Client: The target is UPF0122 protein SAMN02746064_00083 from Eubacteriaceae: MDKFFEIPILYDYYGDFLTDKQKQAIYFYYNLNYSLAEIGEKMGITRQGVRDTLVRSEEALYNFEEKLKLVEKFNRINKVISDSITGLKKAQDHISDRIAVDEIKKVQAELEGLLEEN

My starting nanobody, numbered sequentially, is: QVQLQESGGGLVQPGGSLRLSCAASGSDISDKFVGWYRQAPGKQREPVAISLDEDDSIYAEPVKGRFTISRDNAQNKVYLQMNSLKPEDTAVYYCWLLDQEILFFSWGQGTQVTVSS

The predicted pose of the binder on its target:
């Protein structure tokens, strides 16, 4: 359903598993929004050849995630970190000891640093 | 500390075959992803193959059908059978191990494969 959003994410994780032609086709279509005809002209192949390349590349990207699950694992880790930050912020609301609050804020800062990603 | 040592590289003619071997120590490979990456001169490292377990493997598209990865969990070794070699397969081949639960990689030192007339 959401190939437009999913394929660029999978490509960021698994694009290096593809051939150079497959990488070009995915990038032109999903990142640069070129038509099949425009991609065919740039790659020196037919419009149907571009479509065939995209279908195979998309299938490969989904299969890599199905087996490796790196996107799923990364998302799960980030959710736990985000939920932990939220929990620590709620705990601060019930604490008046300034030393204790400062220690919680140090942990929050470390967790927020982990959420910064490429 | 995980250590990985590759062997089996060398010079081979186009169309030939080589078998790479990687011995792991400091970690049991049974519950890890293990695999091979390669780096040709002037290029970035690229994946070659991943063994997920004894039954399941993933291949980069350029090598699919020509290369076969396998593992021996009892001996803590991983192998790469390379058939129908082409000049574009010339690279340093690195064994690696991934603890997929914490996303921690370990690398070997590499072994040179040269495919040349």

Consultant: All structures and binding changes here are computed predictions, unconfirmed by measurement.

Client: Would I50H+D56G+S57R hurt how the nanobody sticks?

Consultant: Yes, it's predicted to hurt, and no reliable pose emerges. In CDR2, I50 packs against target F17 and L68, while D56 forms a salt bridge with target K67, which S57 grazes. Losing an acid and adding arginine beside that lysine may be unfavorable, but the replacements can't be judged separately.

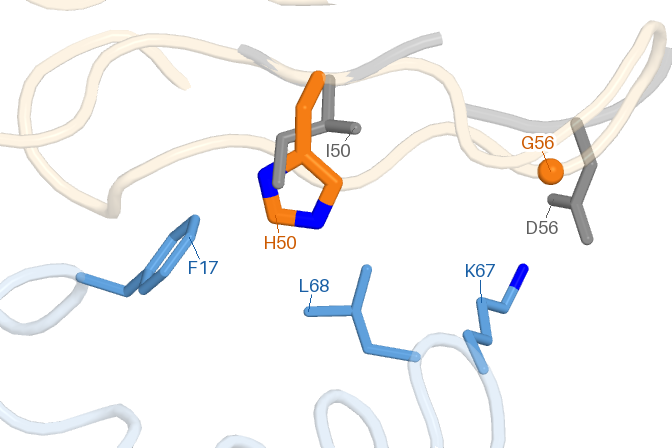
I50H and D56G overlaid on the earlier pose near target F17, K67 and L68, with old side chains gray, new ones orange and target residues blue. Throughout, dashed lines are the polar contacts of just the one model drawn; the description keeps to bonds found in a majority of the models.

Client: Would you expect I58Q to destabilise the complex?

Consultant: Yes, it's likely destabilised, with the binding pose uncertain. CDR2's I58 lies against target F17, F64, K67 and L68, a largely greasy patch that probably suits a polar amide poorly.

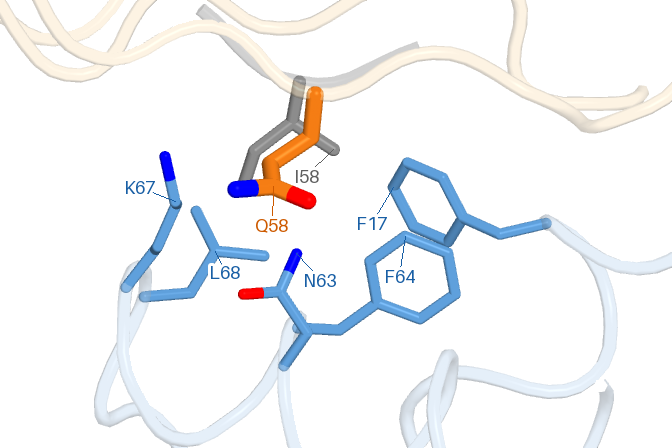
I58Q overlaid near target F17, F64, K67 and L68.

Client: Should I order F33N+L52N+L103K? Is it better or worse?

Consultant: Worse; predicted binding drops and the pose is unresolved. F33 in CDR1 rests on target L68, L52 in CDR2 on target K67, and L103 in CDR3 brushes target L70. All three turn polar, plausibly sacrificing hydrophobic contact.

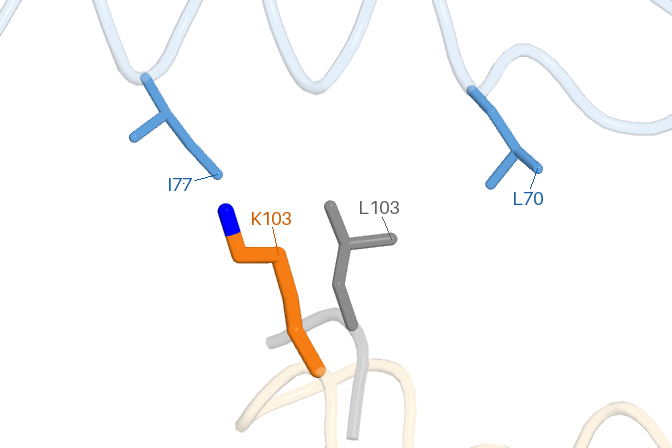
L103K overlaid near target L70 and I77.

Client: Would E101D hurt binding?

Consultant: No, it's predicted to help. CDR3's E101 forms a salt bridge with target K73, whereas the shorter aspartate makes no lasting contact, so the contacts don't explain the gain. This variant becomes the incumbent.

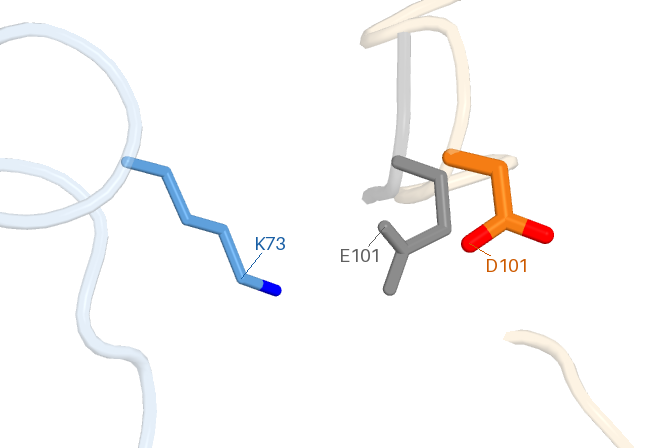
E101D with target K73.

Client: Would F33N+I50L+L52E destabilise that complex?

Consultant: Yes, severely, by prediction, leaving no dependable pose. The binder loses its ring against target L68, reshapes its contact with target F17 and L68, and puts an acid where leucine met target K67. Any of these could be responsible.

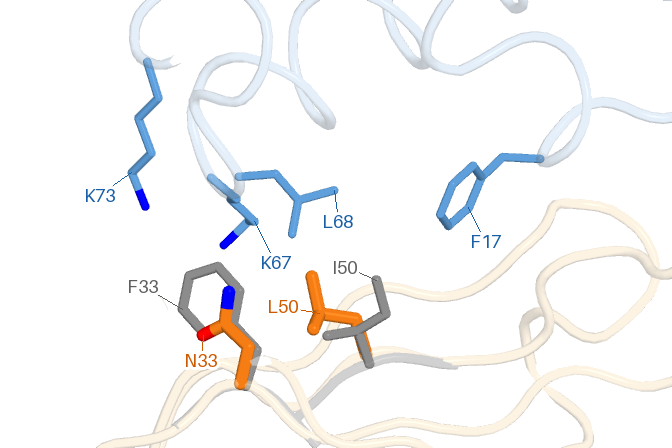
I50L and F33N overlaid near target F17, K67, L68 and K73.

Client: Does D28S+D31G+L52V bind better or worse than the incumbent?

Consultant: Neither; it's predicted to be about the same. CDR1 positions 28 and 31 make no steady contact before or after, and the smaller V52 only skims target K67 and L68. The incumbent stays.

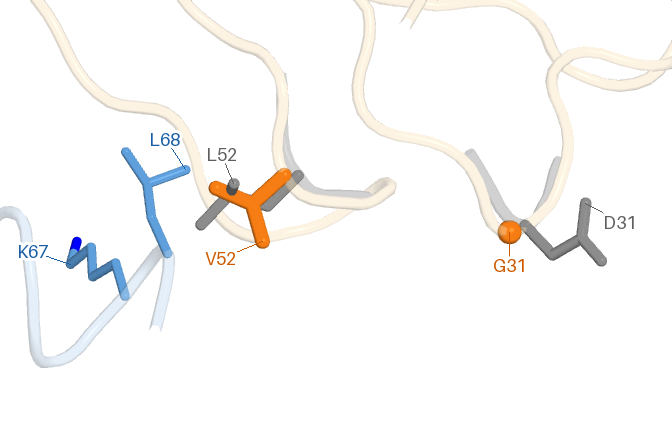
L52V and D31G with target K67 and L68.

Client: Would F33W+L52Q+D56I hurt?

Consultant: Yes, it's predicted to hurt badly, and the pose is uncertain. Tryptophan may crowd target L68, while the other replacements alter the packing on target K67 and remove its charge partner. The blame can't be divided.

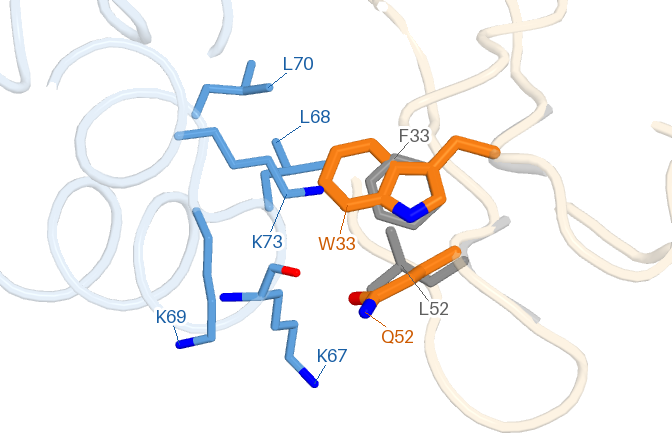
F33W and L52Q overlaid near target K67, L68 and K73.

Client: Would you expect L52V alone to destabilise the complex?

Consultant: No, stability likely stays the same. Leucine's packing on target K67 again gives way to light contact with K67 and L68, suggesting its full length is dispensable. We keep the incumbent.

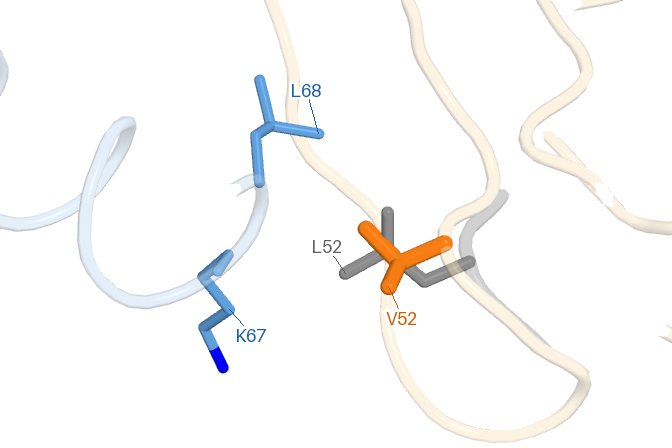
L52V with target K67 and L68.

Client: Is I50H+D56T+Y59N better or worse?

Consultant: Much worse in predicted binding, with no trustworthy pose. Histidine brings polarity to target F17 and L68, threonine can't form the salt bridge with target K67, and CDR2 loses a tyrosine that grazed target F64. No single cause is isolated.

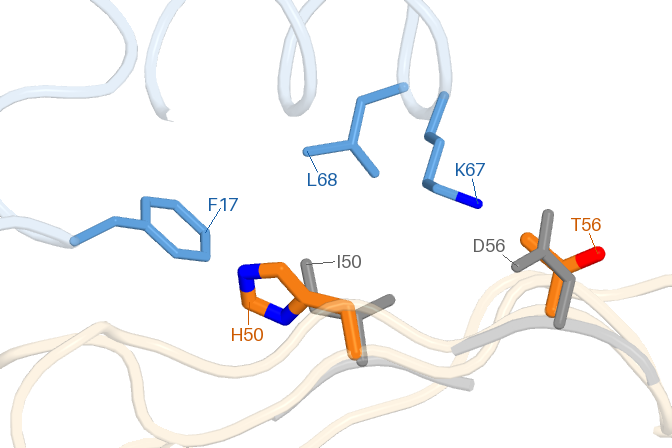
I50H and D56T overlaid near target F17, K67 and L68.

Client: Would Y59K+L103K hurt binding?

Consultant: Yes, a large loss is predicted, and the pose is unsettled. Y59 brushes target F64, and in the incumbent L103 packs against target F74 and I77. Charges probably suit these nonpolar surfaces poorly, though either lysine could dominate.

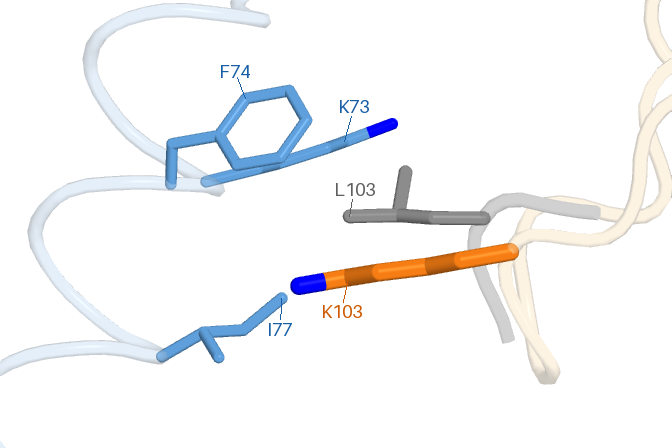
L103K overlaid near target K73, F74 and I77.

Client: Would I50Y destabilise the complex?

Consultant: Yes, it's likely to be strongly destabilised, with no convincing pose. Isoleucine's fit against target F17 and L68 may be quite specific, since every variant replacing it has fared worse, though only this one changes it alone.

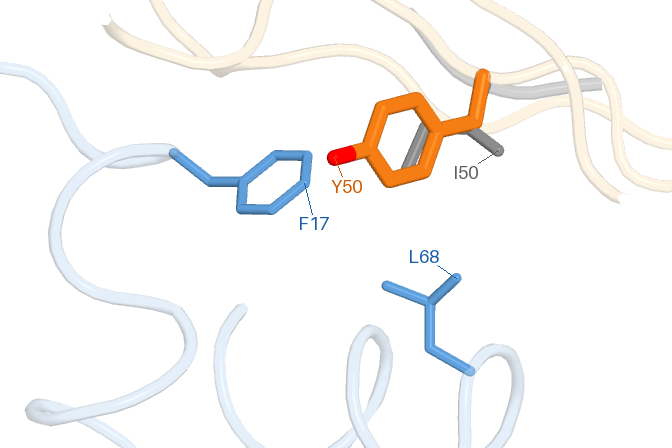
I50Y with target F17 and L68.

Client: I'm considering D56Y. Better or worse?

Consultant: Far worse; predicted binding drops sharply, and the binder can't be placed reliably. Neutral, bulky tyrosine can't reproduce the salt bridge with target K67, which suggests that this charge pair matters.

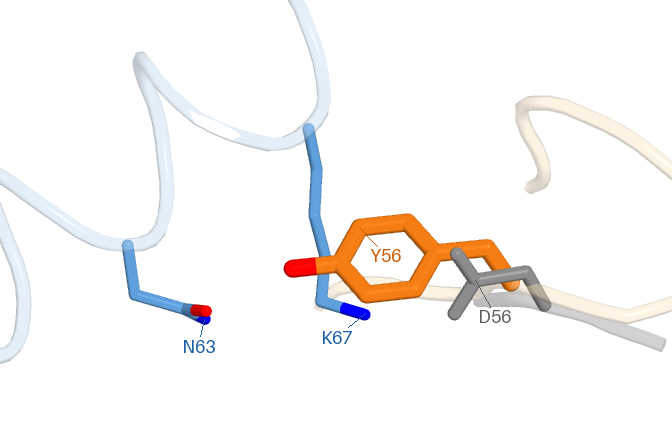
D56Y overlaid near target N63 and K67.

Client: Would I58V hurt?

Consultant: No, it should help, according to the prediction. In the incumbent, I58 packs against target F64, K67 and L68; valine keeps those and also meets F17. Unlike glutamine it stays nonpolar, and its smaller size may let the surfaces settle together. This is the new incumbent.

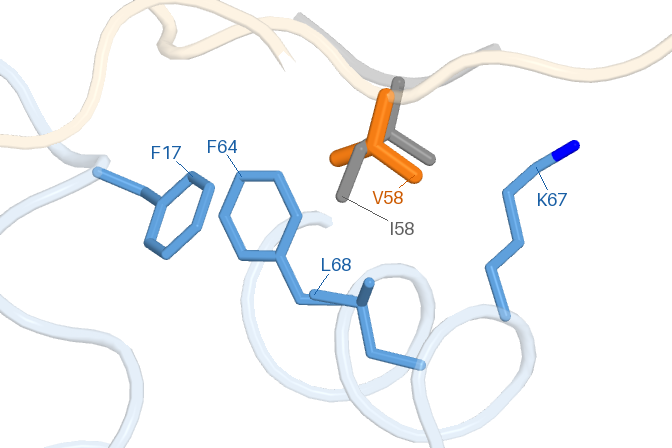
I58V with target F17, F64, K67 and L68.

Client: Would you expect F33Y+L52V to destabilise the complex?

Consultant: No, it's likely stabilised, and both replacements carry forward. Y33 keeps the ring against target L68 and adds a hydrogen bond to that residue's backbone, while V52 lightly touches target K67 and L68. Since L52V alone was neutral earlier, the tyrosine is the likelier source of the gain.

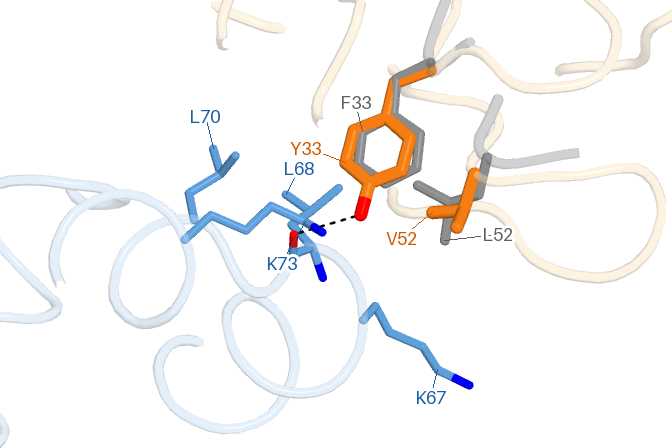
F33Y and L52V with target K67, L68, L70 and K73.

Client: Does Y59H+F104I+F105G bind better or worse?

Consultant: Better; predicted binding improves, making it the incumbent. Y59 grazed target F17 and F64, whereas histidine grazes only F64, and binder V58 loses its contact with F17. CDR3 positions 104 and 105 have no stable target contact either way, so the interface contacts leave the improvement unexplained.

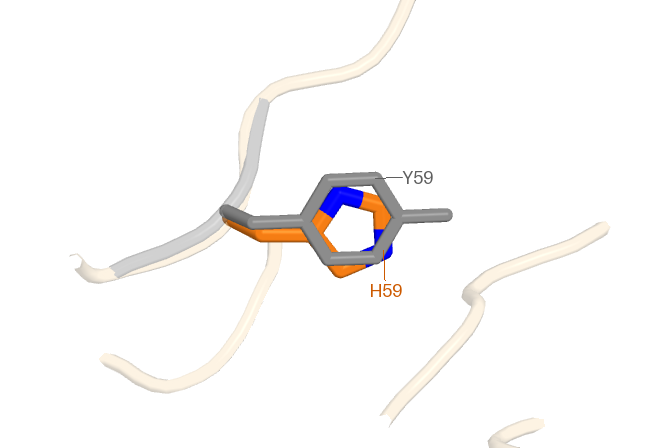
Y59H, with no target residue close enough to draw.

Client: Would going back with H59Y hurt?

Consultant: No, likely no real effect. Tyrosine brushes target F17 again as well as F64. That suggests the preceding gain came from F104I, F105G or both, perhaps through the loop's shape. The incumbent keeps H59.

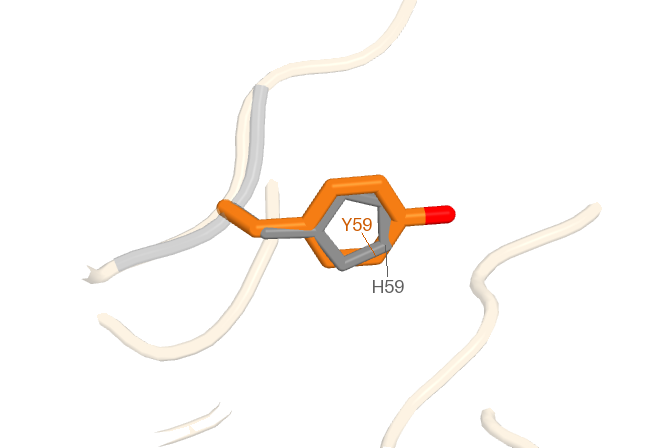
H59Y, with no target residue near enough to show.

Client: Would L98F destabilise the complex?

Consultant: No, predicted stability is about unchanged. CDR3's L98 only skims target L70 and phenylalanine packs against it, but the extra contact brings no clear benefit, so L98 stays.

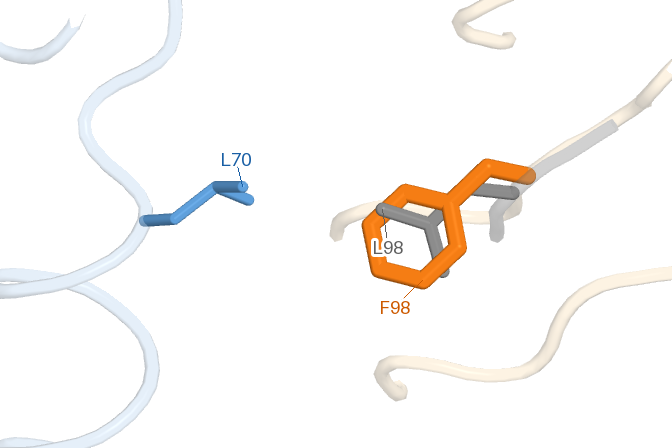
L98F with target L70.

Client: Which design comes out best, and what does this target want?

Consultant: The best carries F33Y+L52V+I58V+Y59H+E101D+F104I+F105G. It is predicted to bind far better than the start, with a confidently modelled interface.

Its sequence is: QVQLQESGGGLVQPGGSLRLSCAASGSDISDKYVGWYRQAPGKQREPVAISVDEDDSVHAEPVKGRFTISRDNAQNKVYLQMNSLKPEDTAVYYCWLLDQDILIGSWGQGTQVTVSS

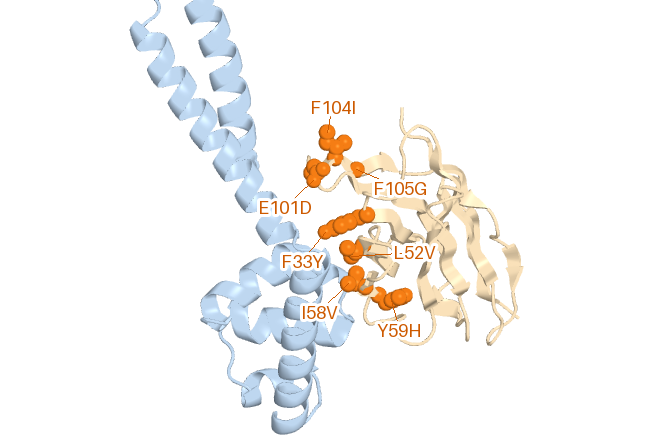
The final complex, with the target pale blue, the binder pale orange and side chains that differ from the start as orange spheres.

Consultant: The predictions favor compact, branched hydrophobic side chains against the target's F17, F64 and L68 patch, supplied by binder I50 and V58. Beside them, they favor tyrosine at binder position 33, which both packs on target L68 and hydrogen bonds to its backbone, and an acid at 56 to pair with target K67. Position 52 accepts leucine or valine, and 59 tyrosine or histidine.

The modelled interface extends to either side. In CDR3, L103 lies against target K73, F74 and I77, and Q100 against K73, while the shorter acid is preferred at 101 despite the lost salt bridge. In the framework, P47 and A60 meet target F17, P62 meets target L18 and T19, and E61 hydrogen bonds to target Q22 and the F17 backbone. Those framework residues were never varied, so their importance is untested.

The predictions argue against tyrosine at binder position 50, a polar amide at 58, and giving up the acid at 56. Asparagine or tryptophan at 33, polar residues at 52, and lysine at 59 or 103 are also suspect, although they appeared only alongside other replacements.